# Designing a minibinder for a bacterial HNH endonuclease

This site on a bacterial HNH endonuclease mixes oily and aromatic side chains with charged ones. A binder must cover the greasy surface without stranding polar groups away from water. Every structure and binding outcome here is computed, not measured.

Target: MRDDWIPETSLTYSEYLQDLHNKRGQNKSENKKRKSKRRSLSKIERKQVLKKTDGKCHICGGGIDDYWEADHVLAHSGGGTNEVDNYLPAHRMCNNYRWDYLPEEFQEILKLGVWLRTQIENKKKIGLDTADKFIKYEHQRISRRKNK

Starting binder, 93 residues: QLSDRDLSRAILLGFFPSAYGIGNNPKRRERALRTAKFFAERVERMSDRTIENYVYVVATRIKDPEVIRKLARRLRKKPKGLRALIRYLRRSR

Predicted complex (target, then binder):
Amino acid sequence: MRDDWIPETSLTYSEYLQDLHNKRGQNKSENKKRKSKRRSLSKIERKQVLKKTDGKCHICGGGIDDYWEADHVLAHSGGGTNEVDNYLPAHRMCNNYRWDYLPEEFQEILKLGVWLRTQIENKKKIGLDTADKFIKYEHQRISRRKNK
Amino acid sequence: QLSDRDLSRAILLGFFPSAYGIGNNPKRRERALRTAKFFAERVERMSDRTIENYVYVVATRIKDPEVIRKLARRLRKKPKGLRALIRYLRRSR
């Protein structure tokens, strides 16, 4: 496993991610102006999409059983079509966590996630501390919803 | 410095997708089990959406009786999560 996925330019890593976050926000603004029709895929089309990956989620590589979504390869907002060629299968959960990240954003978040999982598994301080921050964040979201 | 949202999504993406990838690999199963045990101690402090996703993975992929019993106990005051756990256990037989 390469240690260089955490770049020595860590001071610019936050700036790079922030630039990507800003770019995603700009794309969302433009998407409000270019809404187009979406359609549901047929049962046959869904089988075709699932066959593309041999029944596996394109995000995590794990097998798909019941609950899955056809995920746009090129985002609908970026001009992607609703044809079978523009879809790959994903677990509902994986698709939800992928969210609206740009491909480059998702790449970086996923690399970080794999690394953090390893730190938690090995009970390293940074892994345990980050997991505690995750729980605090999850808990704060509960409180926000209850406050209307 | 990373946002709390980015760190949270990193944790979710690092754990939950890897649990789907266990397949028949006992080493991956053991690693996923250790992480599942860690989060089982904290499950009642998670959001309903994260709880549902977590119990799905435990019921269908991890399938460890001790973790399942702990979830049932800790989710007593979280009825949506407990119902989801029971539902997924029935399906995964």

Mutations are always in the binder, and each round is compared with the baseline, the best design so far.

## Round 1: Ala10 to Arg, Tyr20 to His

Do these mutations destabilise the complex?

Prediction: Yes, greatly, and no reliable pose emerges. In the binder's first helix, Ala10 touches target Leu112, while Tyr20 meets target Cys60, His91, Met93 and Cys94. Arginine may crowd the first spot, or histidine underfill the second.

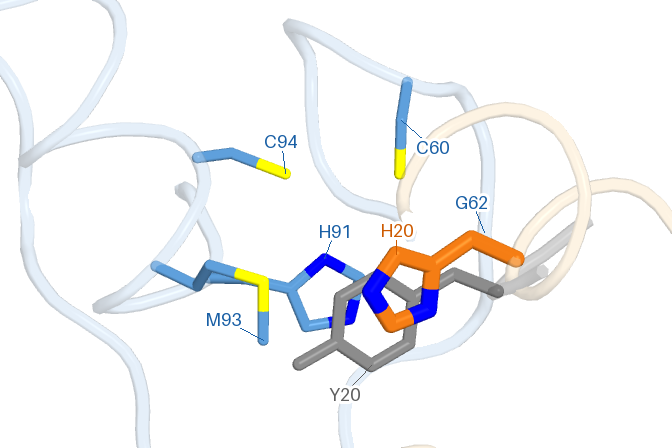
Tyr20 to His, overlaid on the baseline pose near His91 and Met93, with the old side chain gray, the new orange and target residues blue. Dashes in these pictures mark polar contacts in a single prediction; some don't hold up in repeat predictions, and the text doesn't count them.

## Round 2: Leu2 to Tyr, Leu7 to Phe

Is this pair favourable for binding?

Prediction: It is about neutral, and the baseline stays. Near the binder's N-terminus, Tyr2 keeps target Leu112 and trades Tyr13 for Leu17 and Ile109. Phe7 settles against target Leu112 and Thr130, which leucine only grazes. Lost hydrogen bonds elsewhere may offset the extra packing.

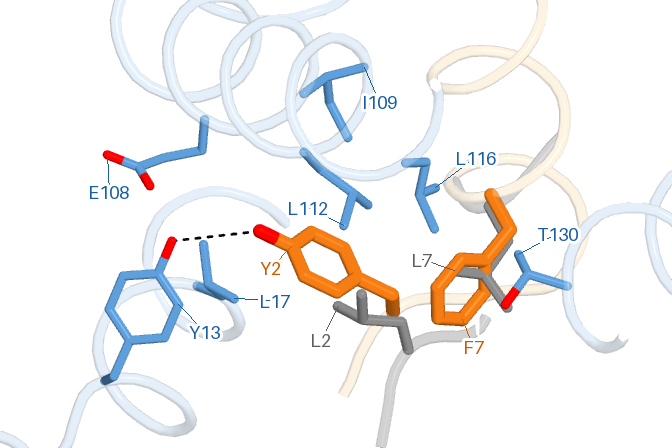
Leu2 to Tyr and Leu7 to Phe near target Leu17, Leu112 and Thr130.

## Round 3: Leu7 to Val, Ala10 to Pro

What happens to affinity?

Prediction: It falls sharply, with no dependable pose. Leu7 has little contact to lose, so suspicion falls on proline, which could distort the first helix where Ala10 meets target Leu112.

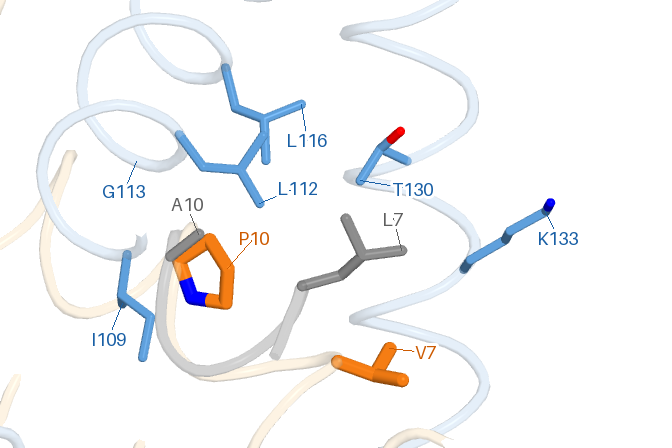
Leu7 to Val and Ala10 to Pro near target Leu112 and Thr130.

## Round 4: Gln1 to Ser, Met46 to Phe

Does association become less stable?

Prediction: No, it strengthens, and both mutations enter the baseline. Ser1 loses the backbone hydrogen bond to target Ser14. Loop position 46 shifts from target Ile135 to Phe134, and binder Arg34 gains a salt bridge to target Glu121. Aromatic packing plausibly helps, though neither mutation is tested alone.

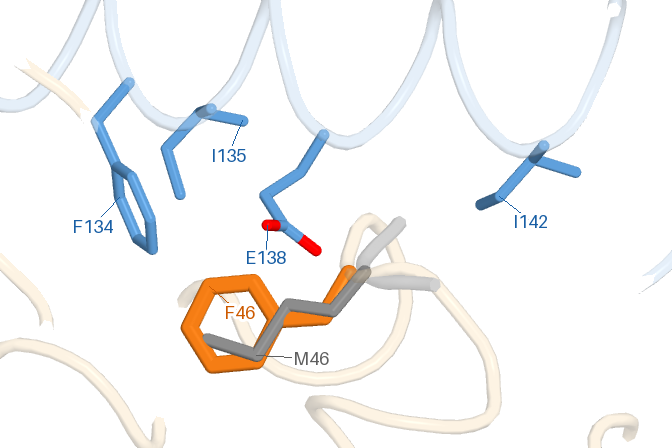
Met46 to Phe beside target Phe134 and Ile135.

## Round 5: Leu12 to Met, Arg45 to Leu

Do these changes favour binding?

Prediction: No, binding weakens, and the baseline stays. Met12 still touches target Tyr97 and Phe134, and Leu45, in the second helix, still touches target Ile135. Binder Val57 loses target Met93, but the contacts offer no clear explanation.

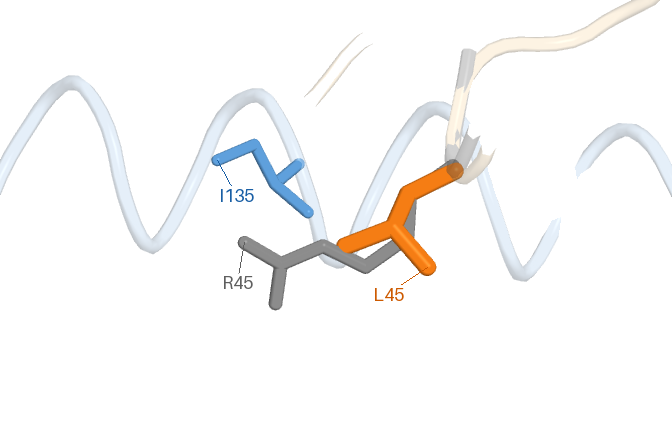
Arg45 to Leu beside target Ile135.

## Round 6: Leu12 to Met, Phe16 to Arg

How does affinity respond?

Prediction: It drops steeply. Met12 again keeps its partners, but Arg16 gives up phenylalanine's contacts with target Met93 and Tyr97 for Cys94. Given the milder loss in round 5, replacing a ring with a charge on this oily patch probably adds harm.

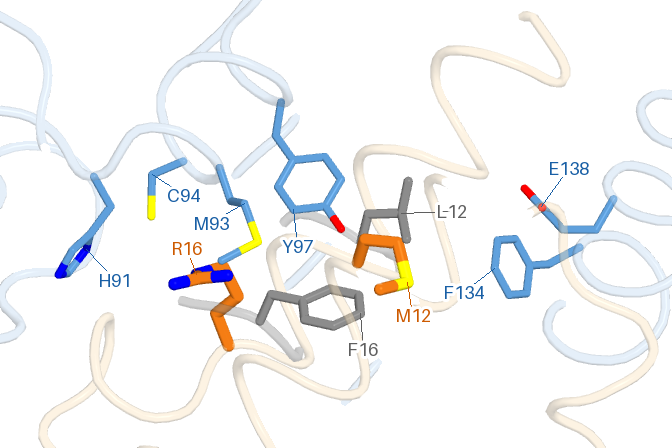
Leu12 to Met and Phe16 to Arg near target Met93, Cys94 and Tyr97.

## Round 7: Leu2 to Phe, Leu12 to Phe

Is the complex destabilised?

Prediction: Yes, severely. Phe2 moves from target Tyr13 to Ile109 and Leu112, while Phe12 retains target Tyr97 and Phe134. Binder Asp6 loses its hydrogen bond to target His21. Position 2 accepts a ring in round 2, so poor fit at 12 seems likelier.

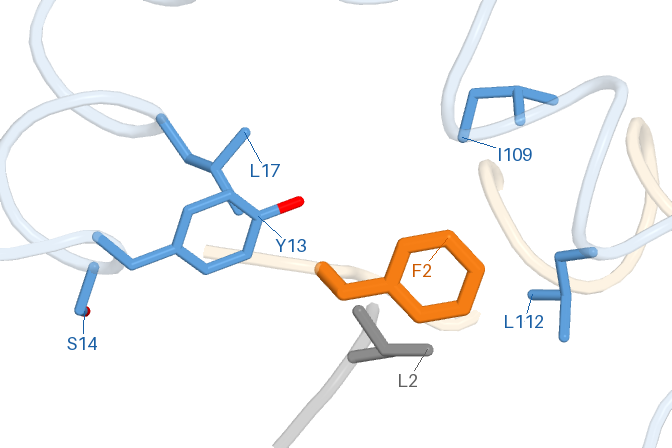
Leu2 to Phe near target Tyr13, Ile109 and Leu112.

## Round 8: Ile11 to Tyr, Leu13 to Lys

Is this a favourable change?

Prediction: No, it is strongly unfavourable, leaving the pose uncertain. Binder Ile11 lies against target Leu116 and Phe134, and binder Leu13 against target Tyr97 and Phe106. A bulky ring or a charge may fit these hydrophobic surfaces badly.

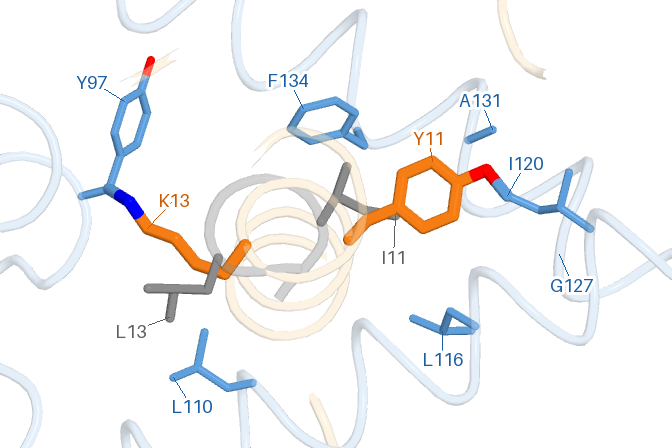
Ile11 to Tyr and Leu13 to Lys near target Tyr97, Leu116 and Phe134.

## Round 9: Arg31 to Trp, Val57 to Tyr

What does this pair do to affinity?

Prediction: It greatly reduces it, and no trustworthy arrangement appears. Tryptophan removes Arg31's likely repulsion from target Arg117, but also its salt bridge to target Glu121. In the third helix, tyrosine may overfill Val57's place against target Met93.

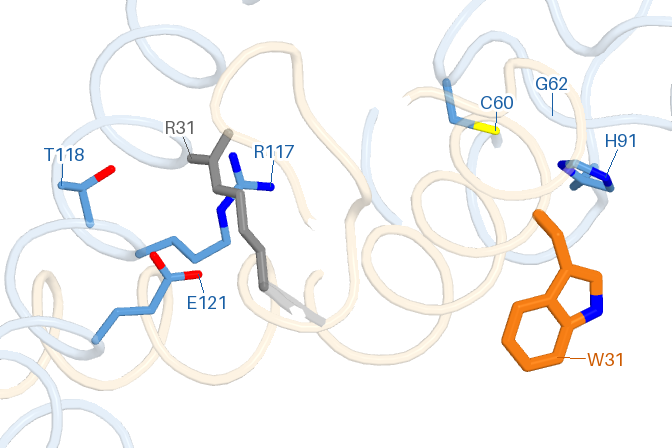
Arg31 to Trp, overlaid on the baseline pose near target Arg117 and Glu121.

## Round 10: Asp6 to His, Leu13 to Val

Does the association loosen?

Prediction: Yes, drastically, with no credible pose. Asp6 hydrogen-bonds to target His21 and Tyr101, a geometry histidine may not reproduce. Valine may also lack leucine's reach toward target Tyr97 and Phe106.

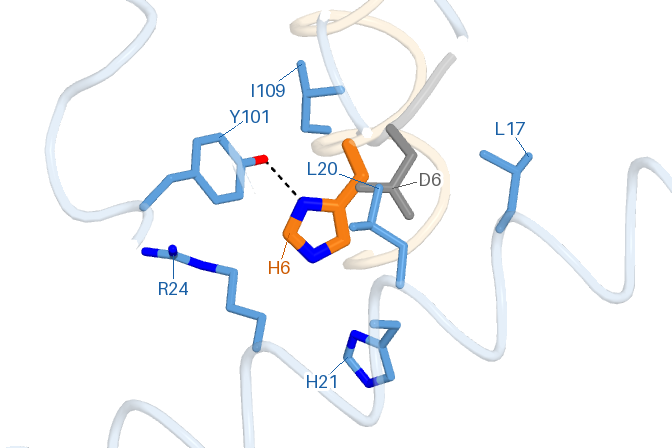
Asp6 to His near target His21 and Tyr101.

## Round 11: Ala10 to Ile, Arg45 to Leu

Does binding benefit?

Prediction: No, it suffers heavily, and the binder's placement is unresolved. Leu45 still reaches target Ile135 in round 5, which points toward Ile10. As with arginine and proline, the space beside target Leu112 may not accommodate alanine's replacement.

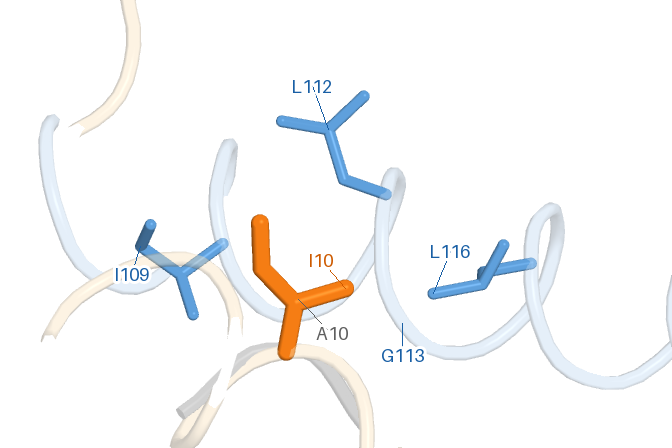
Ala10 to Ile near target Ile109, Leu112 and Gly113.

## Round 12: Ile11 to Leu, Leu13 to Ile

Which way does affinity move?

Prediction: Far down, with no convincing pose. These mutations preserve size and hydrophobicity while moving a branch point. The target surface around Phe134, Tyr97 and Phe106 therefore seems sensitive to shape at one or both positions.

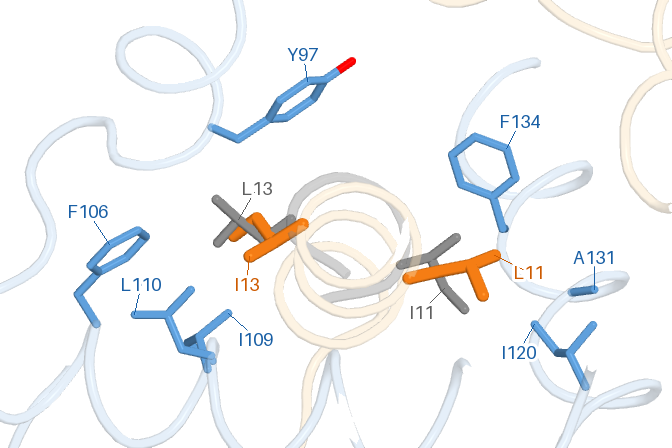
Ile11 to Leu and Leu13 to Ile near target Tyr97, Phe106 and Phe134.

## Round 13: Phe46 to Ile, Arg49 to Trp

Is stability reduced?

Prediction: Yes, substantially. Ile46 leaves target Phe134 and only brushes Glu138 and Ile142. In the third helix, Trp49 covers target Met93, Asn96 and Tyr97, where arginine merely skims Asn96. That added contact may not repay the lost aromatic packing, or may itself disturb the fit.

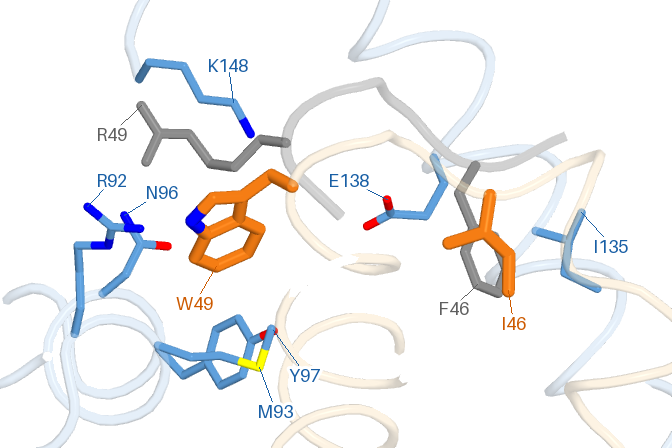
Phe46 to Ile and Arg49 to Trp near target Met93, Tyr97 and Glu138.

## Round 14: Arg9 to Asn, Pro17 to Val

Are these mutations favourable?

Prediction: Yes, and both join the baseline. Arg9 hydrogen-bonds to the backbone of target Asn96 and Tyr97; Asn9 instead rests against Tyr97 and bonds to Tyr101. Val17 keeps proline's contact with target Cys60. Binder Ser8 gains a hydrogen bond to target Glu138, and binder Tyr20 to target Met93's backbone. The first helix may seat better, but the credit cannot be divided.

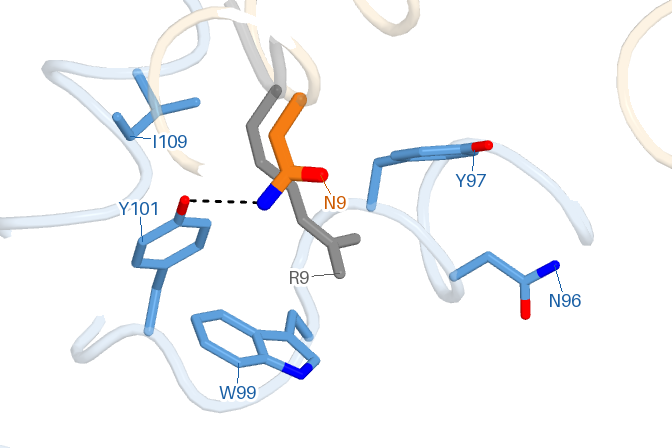
Arg9 to Asn near target Asn96, Tyr97 and Tyr101.

## Round 15: Gly21 to Asn, Phe38 to Glu

What becomes of affinity?

Prediction: It plunges, and the pose is indeterminate. Gly21 has no consistent target contact, whereas Phe38, in the second helix, covers target Ile120, Leu128 and Ala131. Burying a carboxylate there is probably costly, though losing glycine could also matter.

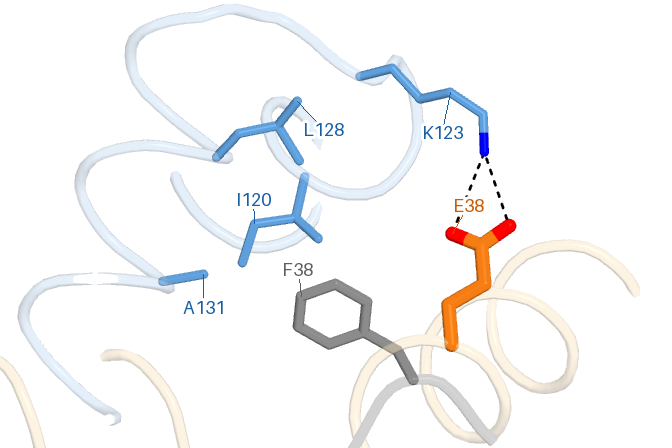
Phe38 to Glu near target Ile120, Leu128 and Ala131.

## The resulting design

The best design carries Gln1 to Ser, Arg9 to Asn, Pro17 to Val and Met46 to Phe. It is predicted to bind far better than the start, with a confidently modelled interface.

Final binder: SLSDRDLSNAILLGFFVSAYGIGNNPKRRERALRTAKFFAERVERFSDRTIENYVYVVATRIKDPEVIRKLARRLRKKPKGLRALIRYLRRSR

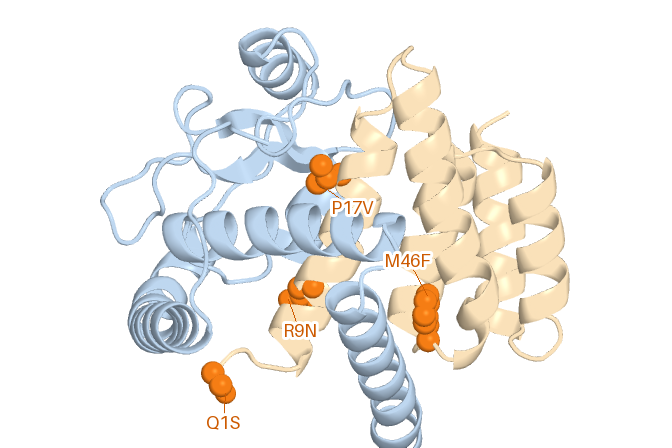
The final complex, with the target pale blue, the binder pale orange and changed side chains as orange spheres.

## What this target wants

Because mutations come in pairs, individual preferences are inferences. The predictions favour a precisely shaped hydrophobic first helix: small Ala10 against target Leu112, and Ile11, Leu12, Leu13, Phe16 and Tyr20 across target Met93, Tyr97, Phe106 and Phe134. Binder rings at 38 and 46 extend the cover over target Ile120 and Phe134.

Around this core, they favour hydrogen-bonding side chains: binder Asp6 for target His21 and Tyr101, Asn9 (introduced alongside Val17) for target Tyr101, and binder Ser8, Ser47 and Thr50 for target Glu138.

Binder positions 2 and 7 appear tolerant of rings. The predictions discourage bulk or proline at 10, charges at 13, 16 or 38, and even conservative swaps across 11 to 13.